# Editing a minibinder against a Bradyrhizobium anti-sigma factor

The target is an anti-sigma factor from Bradyrhizobium.

Target sequence: MMTDPTIPVTEDELHAYVDNELPAERRSDVEHWLAAHPADAERVQSWRSMAEALHARYDAVANEPVPPRLDLDQLDRRPRRWILGAMAASVAAFALGGGVGWIAHGAASSPALLQNLAGDALDAHRLYVVEVRHPVEVPGNEKAHLQQWLTRRCGRTVQAPELETTGLKLVGGRLLPGPTGPASFLMYESTSGERFTVYATKIGIEAAEMRYTAQGNTAALSWAERGVSYVVAGSSDRTRLNQVARLVYDQSERTGG

Starting minibinder: SEDEEFLLRMLRKYFDDIDVVALEKKGNELVILLESSKRLSDEEFNELIEVIEKFVKKYYGREIDKITVDRIKKGKFYYFLSQIRLKPQ

Modelled complex:
């Protein structure tokens, strides 16, 4: 207690902060945390704008002319699910207006960065999966060398996932540019010649839920964990893509990232 | 709105607890926000994406140039934000 470091702030506390449901003392702690953590501050700002727009839209609906009051306000036993549904619709409509505007405004820190990474990984996929003779820099039959080389160059442990249960064998890998440094790029191929790629790079985002991106006949699933973004790209067959991405996700989680 | 009701009917063939929270089309850009009280499995997420893609083709008669579907957890609810660019007509 003599050292009063910044108390770690949970996601639930950030939500409670936006909703003004924190005790005054803890609210001050959260404010200090936000001053030191710009990514969380941006998230809270977005949520706060959303909450304010919800109140404004909800109040506007409530200000519409209502029929003369009969017994509609008698007792508060009306279903709360309808009210919650209306509030959720207002929050989401604001999120579309505010959230899309936030993304379009080039809030390039978190959401735009993740979208750009998925796009870059899809572009790399398309560029290299058509190569017959030179698809990779280090072949997959030198897996130990490939992993050691990528680990050294990327500054993190890089292990090539084992995807044989999906019929995919490691073709090899290469080094690609990423937003904060090099990215690892691993290529896999089935006996029918179908190719999947795994792009991974360090990012400033600790974690992000799995996202889907598709353009043309290629698609990707991407996520972030422990400061590393992963993008698994392949054909737009989502069942197949999900199988491959799940194996990559599970094996990256076992290695701690 | 009419497009939201159409999408909700399509969703109800596969999902009891997914609601259409918002849908906005501006030119070739389409944004759809859905809400669920439960986290979707990978298989359910894949089905959700299929319903969204079929809705765009069936209701708007348009082809998709690019689609991104984000998963967002907020409180006890799970949100699916679809950002869709339609091919120009």
């Amino acid at each position: 207690m003599m050292t009063d470091p910044t108390i770690p702030v949970t996601e639930d506390e950030l939500h409670a902060y936006v909703d003004n449901e924190l005790p005054a003392e803890r609210r001050s702690d959260v404010e200090h945390w936000l001053a030191a953590h710009p990514a969380d501050a941006e998230r809270v700002q977005s949520w706060r704008s959303m909450a304010e727009a919800l109140h404004a839209r909800y109040d506007a609906v409530a200000n519409e002319p209502v029929p003369p009051r009969l017994d509609l306000d008698q007792l508060d036993r009306r279903p709360r699910r309808w009210i919650l549904g209306a509030m959720a619709a207002s929050v989401a409509a604001f999120a579309l207006g505010g959230g899309v505007g936030w993304i379009a405004h080039g809030a390039a820190s978190s959401p735009a960065l993740l979208q750009n990474l998925a796009g870059d990984a899809l572009d790399a996929h398309r560029l290299y999966v058509v190569e017959v003779r030179h698809p990779v820099e280090v072949p997959g039959n030198e897996k130990a060398h490939l992993q050691q080389w990528l680990t050294r160059r990327c500054g993190r442990t890089v292990q090539a996932p084992e995807l044989e249960t999906t019929g995919l064998k490691l073709v090899g890998g290469r080094l690609l540019p990423g937003p904060t440094g090099p990215a690892s790029f691993l290529m896999y191929e089935s006996t029918s010649g179908e190719r999947f790629t795994v792009y991974a790079t360090k990012i400033g985002i600790e974690a992000a839920e799995m996202r889907y991106t598709a353009q043309g006949n290629t698609a990707a699933l991407s996520w972030a964990e422990r400061g590393v973004s992963y993008v698994v790209a392949g054909s737009s067959d989502r069942t197949r893509l999900n199988q491959v991405a799940r194996l990559v996700y599970d094996q990256s989680e076992r290695t701690g990232g | 709105s009419e497009d939201e009701e159409f999408l909700l009917r399509m969703l109800r063939k596969y999902f009891d607890d997914i609601d259409v929270v918002a849908l906005e089309k501006k030119g070739n850009e389409l944004v759809i926000l859905l809400e669920s009280s439960k986290r979707l499995s990978d298989e359910e997420f894949n089905e959700l994406i299929e319903v969204i893609e079929k809705f765009v083709k069936k209701y708007y008669g348009r082809e998709i140039d690019k689609i991104t579907v984000d998963r967002i957890k907020k409180g006890k609810f799970y949100y699916f934000l679809s950002q869709i660019r339609l091919k120009p007509q």

Every structure and binding effect described here is a computed prediction rather than a measurement.

## E24L and D65P

Relative to the baseline (the best design so far, here the starting one), E24L with D65P makes the predicted interaction much weaker. Binder E24, in strand 1, only grazes target L96 and G97, while D65, in strand 3, grazes target A214 to G216. The variant has no reliable placement on the target. Proline may distort strand 3, but the paired edits cannot be judged separately.

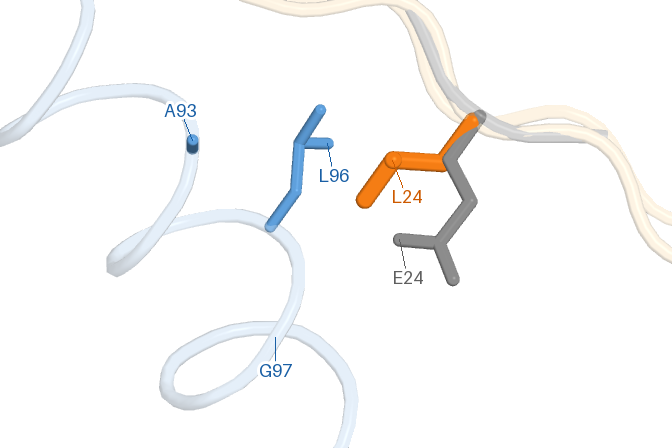
E24L near target A93, L96 and G97, with the old side chain gray, the new one orange and target residues blue. Dashes in these pictures mark polar contacts in a single prediction; the text follows the consensus of the predictions, so the two can differ.

## N46S and R71M

The N46S and R71M variant is predicted to gain considerable strength over the baseline. In binder helix 2, S46 keeps the hydrogen bond that asparagine makes to target R238, without the packing. In strand 3, R71 hardly reaches target E209 and M210, whereas M71 packs against E209 and forms a backbone hydrogen bond with M210.

The binder also shifts, bringing its E35 against target R43 and W47. Longer backbone pairing plausibly helps, though neither edit is tested alone. Both are carried forward.

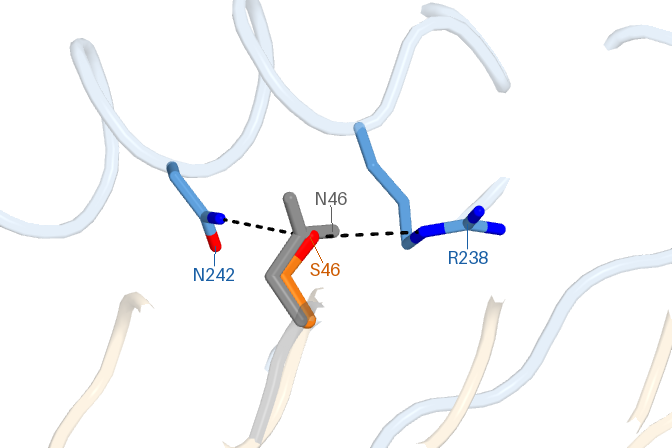
N46S beside target R238 and N242.

## D65S and I67W

Versus the baseline, D65S with I67W is predicted to bind far worse. Binder D65 is peripheral, but I67 both packs on target A214 and hydrogen-bonds to it backbone to backbone, joining strand 3 to a target strand. No dependable binding arrangement emerges for the variant, perhaps because tryptophan is too bulky for this junction.

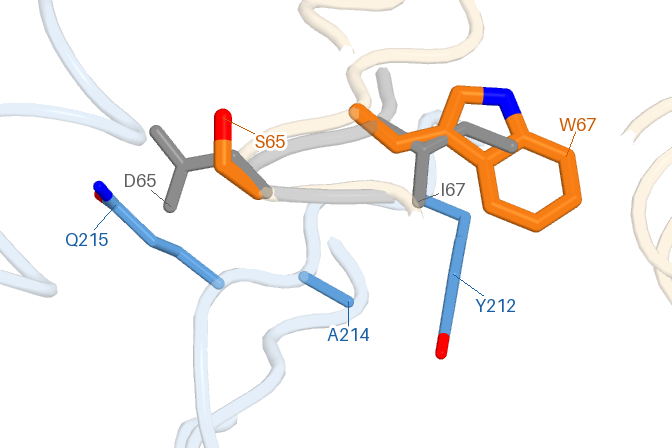
I67W and D65S with target Y212, A214 and Q215.

## V69I

Once V69I is introduced, the design becomes a weaker binder in the prediction. Both valine and isoleucine at this strand 3 position make a backbone hydrogen bond with target Y212, so the contacts do not explain the loss. The binder does shift, suggesting that even one extra carbon is awkward to accommodate.

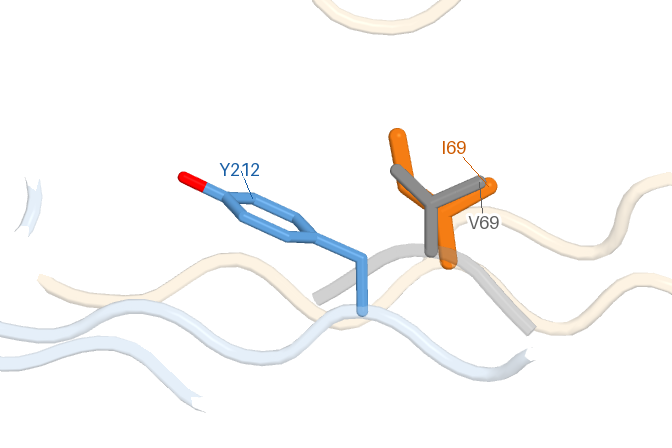
V69I beside target Y212.

## R39Q and I67W

The R39Q and I67W variant is expected to bind much less avidly than the baseline. Glutamine removes the charge that binder loop residue R39 uses in a salt bridge with target E209, and tryptophan again replaces the isoleucine against target A214. The binder finds no convincing position. Two such results cast suspicion on I67W, although each includes a second edit.

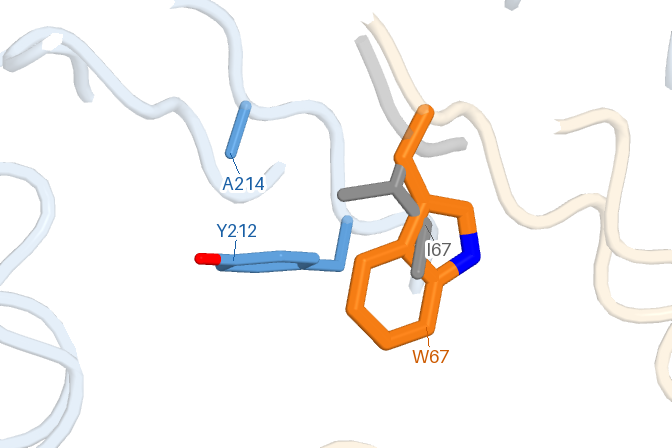
I67W with target Y212 and A214.

## F77Y

Relative to the baseline, F77Y makes the predicted interaction neither stronger nor weaker. In binder strand 4, F77 rests on target helix residues A39, E42 and R43. Tyrosine keeps the packing on E42 and R43 and hydrogen-bonds to the backbone of A39. That bond may merely repay the cost of taking the hydroxyl away from water. The baseline keeps F77.

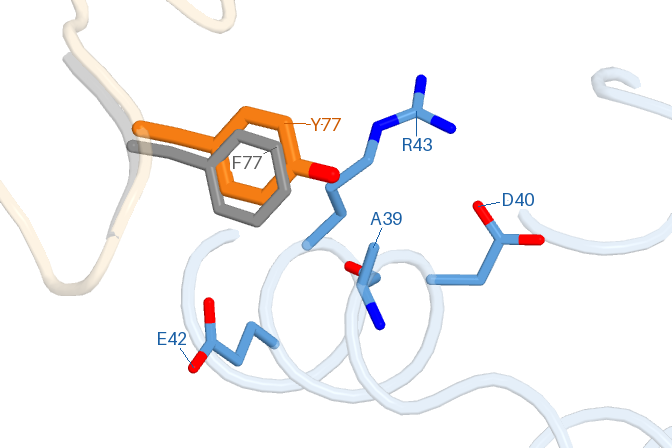
F77Y near target A39, E42 and R43.

## E4R and I49V

The E4R and I49V variant roughly keeps the baseline's predicted strength. Binder E4, in helix 1, has no lasting target contact, and arginine only brushes target H15. In helix 2, V49 packs on target Y212 and R238 just as isoleucine does, so a smaller hydrophobic side chain seems adequate. The binder moves and trades some contacts elsewhere. Neither edit is kept.

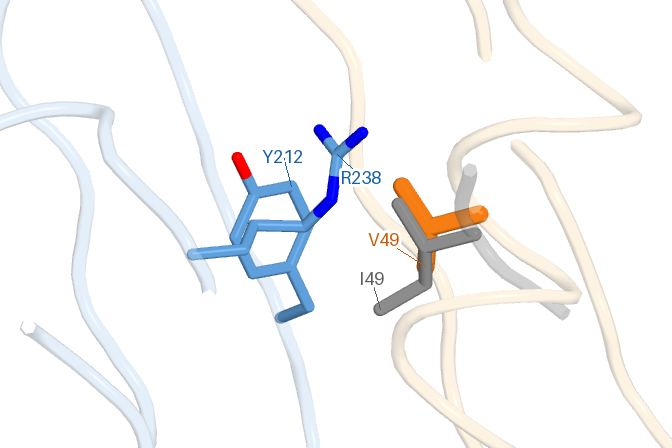
I49V against target Y212 and R238.

## I67M and Y78N

Versus the baseline, I67M with Y78N binds far worse in the prediction. Binder M67 retains the backbone hydrogen bond with target A214 but loses the packing. In strand 4, N78 gives up tyrosine's faint contact with target E209. The binder shifts, and its E35 loses a salt bridge with target R43. Flexible methionine may support the strand pairing less well than branched isoleucine, though Y78N could also contribute.

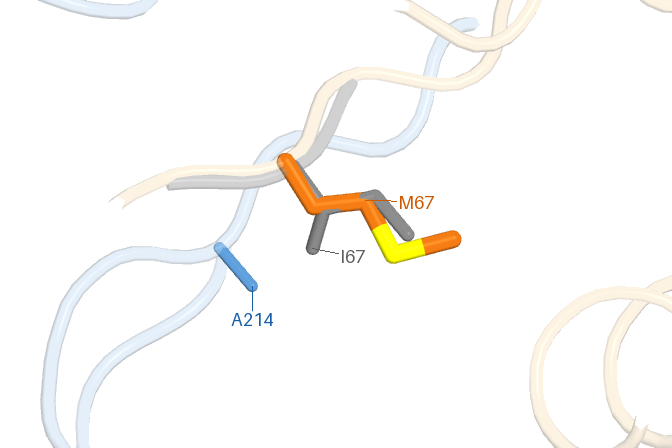
I67M beside target A214.

## I67N

With I67N introduced, the design is predicted to become a much weaker binder. Isoleucine's packing and backbone bond with target A214 give way to a complex with no trustworthy arrangement. This single edit shows that binder position 67 matters in itself. Together with the tryptophan and methionine variants, it suggests a need for a compact, hydrophobic side chain that favors strands.

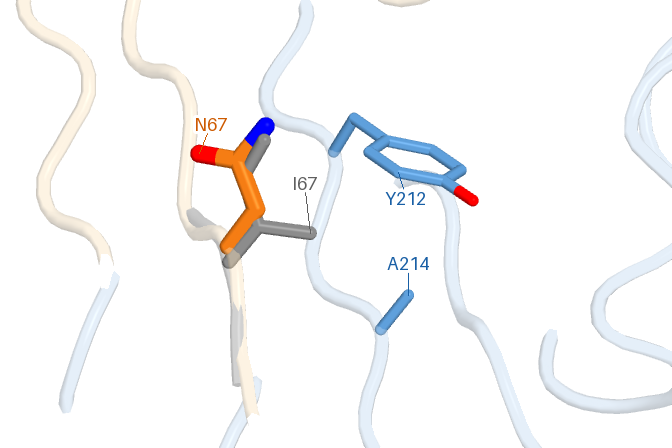
I67N with target Y212 and A214.

## R39Y and M71N

The R39Y and M71N variant is expected to bind far less avidly than the baseline. Binder Y39 only skims target E209, losing arginine's salt bridge. N71 preserves methionine's packing on E209 and backbone bond with target M210. The lost charge pair is therefore the more visible explanation, but the binder also shifts and loses packing on target E42 and R43.

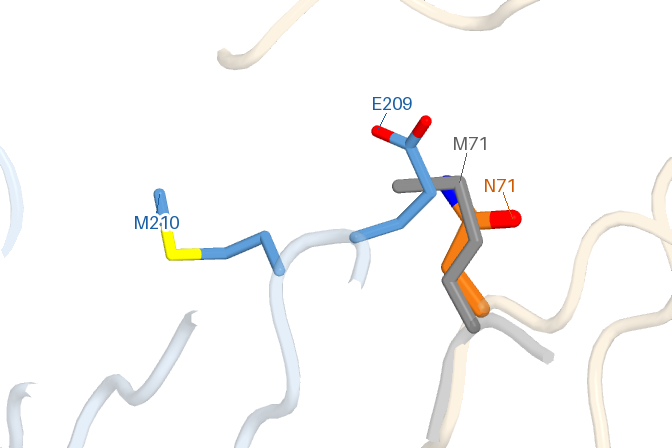
M71N beside target E209 and M210.

## D70A

Relative to the baseline, D70A makes the predicted interaction stronger. Binder D70, in strand 3, packs on target R211 and forms a salt bridge with it. Alanine keeps only the packing, and some packing elsewhere disappears too, so the contacts do not account for the gain. Aspartate is a poor strand former and costly to bury, which might outweigh its salt bridge here. D70A joins the baseline.

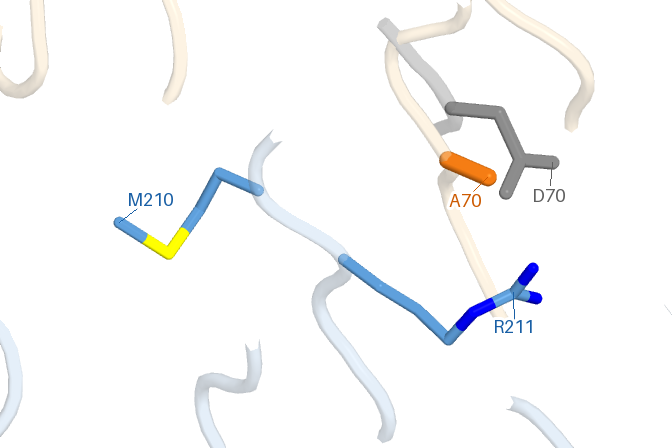
D70A beside target M210 and R211.

## E24P and R39M

The E24P and R39M variant loses a great deal of predicted strength against the baseline. Binder E24 has just a glancing contact with target A89, and proline makes no stable contact. M39 loses arginine's packing and salt bridge with target E209. As the binder shifts, the bridge from its E35 to target R43 also breaks. Either the lost charge or a proline disturbing strand 1 could be responsible.

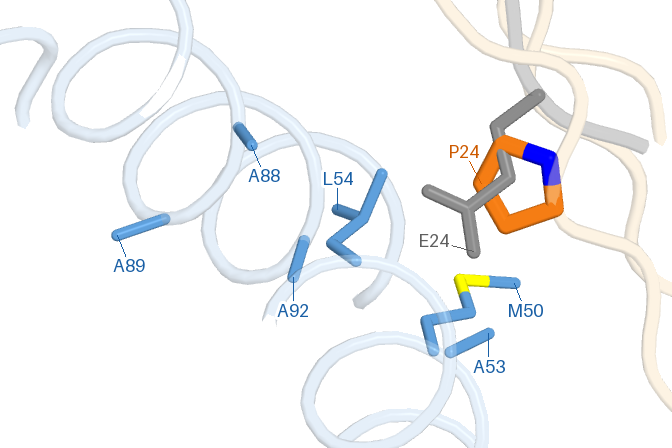
E24P near target M50, A88, A89 and A92.

## K66Y and T68D

Versus the baseline, K66Y with T68D is predicted to bind better. Both sit in binder strand 3. K66 packs on target Q215, while tyrosine adds packing on T213 and a hydrogen bond to Q115. T68 packs on target R211, while aspartate adds a salt bridge with it, a hydrogen bond to T213 and packing on Q115.

Target R211 thus regains an acidic partner, apparently from a more suitable position than binder residue 70. The edits share the credit, and both are kept.

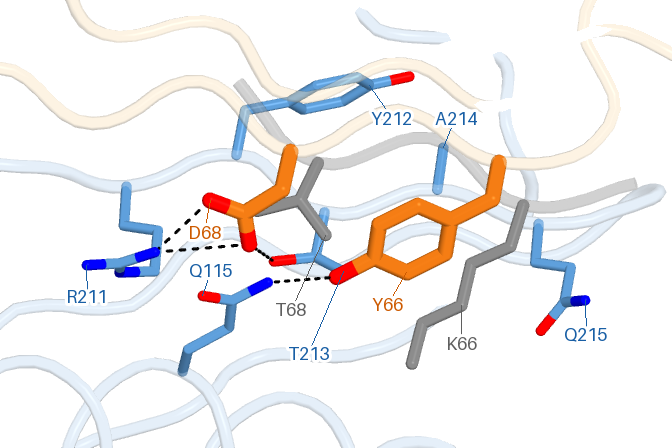
T68D and K66Y with target Q115, R211, T213 and Q215.

## E24D and K74R

Once E24D and K74R are introduced, the design is neither a tighter nor a weaker binder in the prediction. Binder D24 packs on target A92, where glutamate only grazes A88. In strand 3, R74 rests on target S46 instead of lysine's partners, M50 and H105. The binder shifts, and these charge-preserving edits seem to swap comparable contacts. The baseline stands.

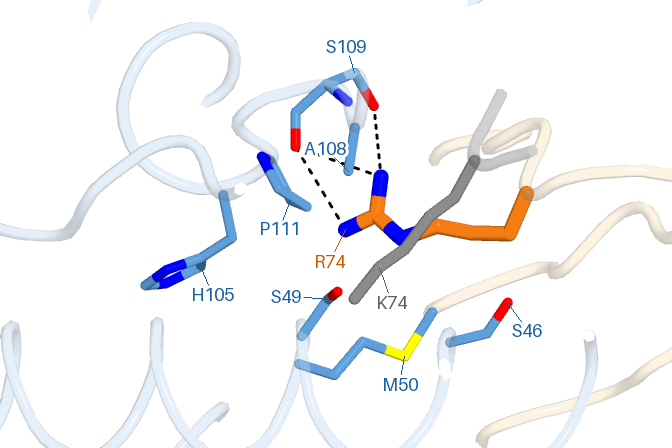
K74R among target S46, M50 and H105.

## What the predictions favor for this target

The best design carries N46S, K66Y, T68D, D70A and R71M, and is predicted to bind far better than the starting one.

Final sequence: SEDEEFLLRMLRKYFDDIDVVALEKKGNELVILLESSKRLSDEEFSELIEVIEKFVKKYYGREIDYIDVAMIKKGKFYYFLSQIRLKPQ

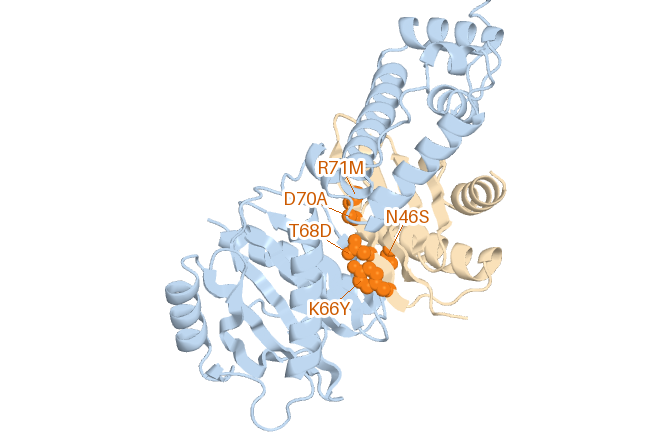
The final complex, with the target pale blue, the binder pale orange and side chains changed from the start as orange spheres.

The predictions favor a binder strand paired with target M210 to A214 through the backbones of M71, V69 and I67. They prefer isoleucine at binder position 67, valine over isoleucine at 69, and alanine over aspartate at 70. An aromatic hydrogen-bonder at 66 and an acid at 68 together suit target Q115, R211, T213 and Q215.

Around this strand, charges complement the target: binder R39 meets E209, E35 meets R43, E53 meets R238, and D42 and E43 meet R246. Binder S46 hydrogen-bonds to target R238, and hydrophobic I49 packs on Y212 and R238. The binder's sheet also covers target W47, M50, L96, W102 and I103 with largely hydrophobic side chains.

Conservative changes at binder positions 24, 49, 74 and 77 appear tolerated. The predictions argue against replacing I67 and, less firmly because those edits come in pairs, against removing the charge of R39 or putting proline into the binder's strands.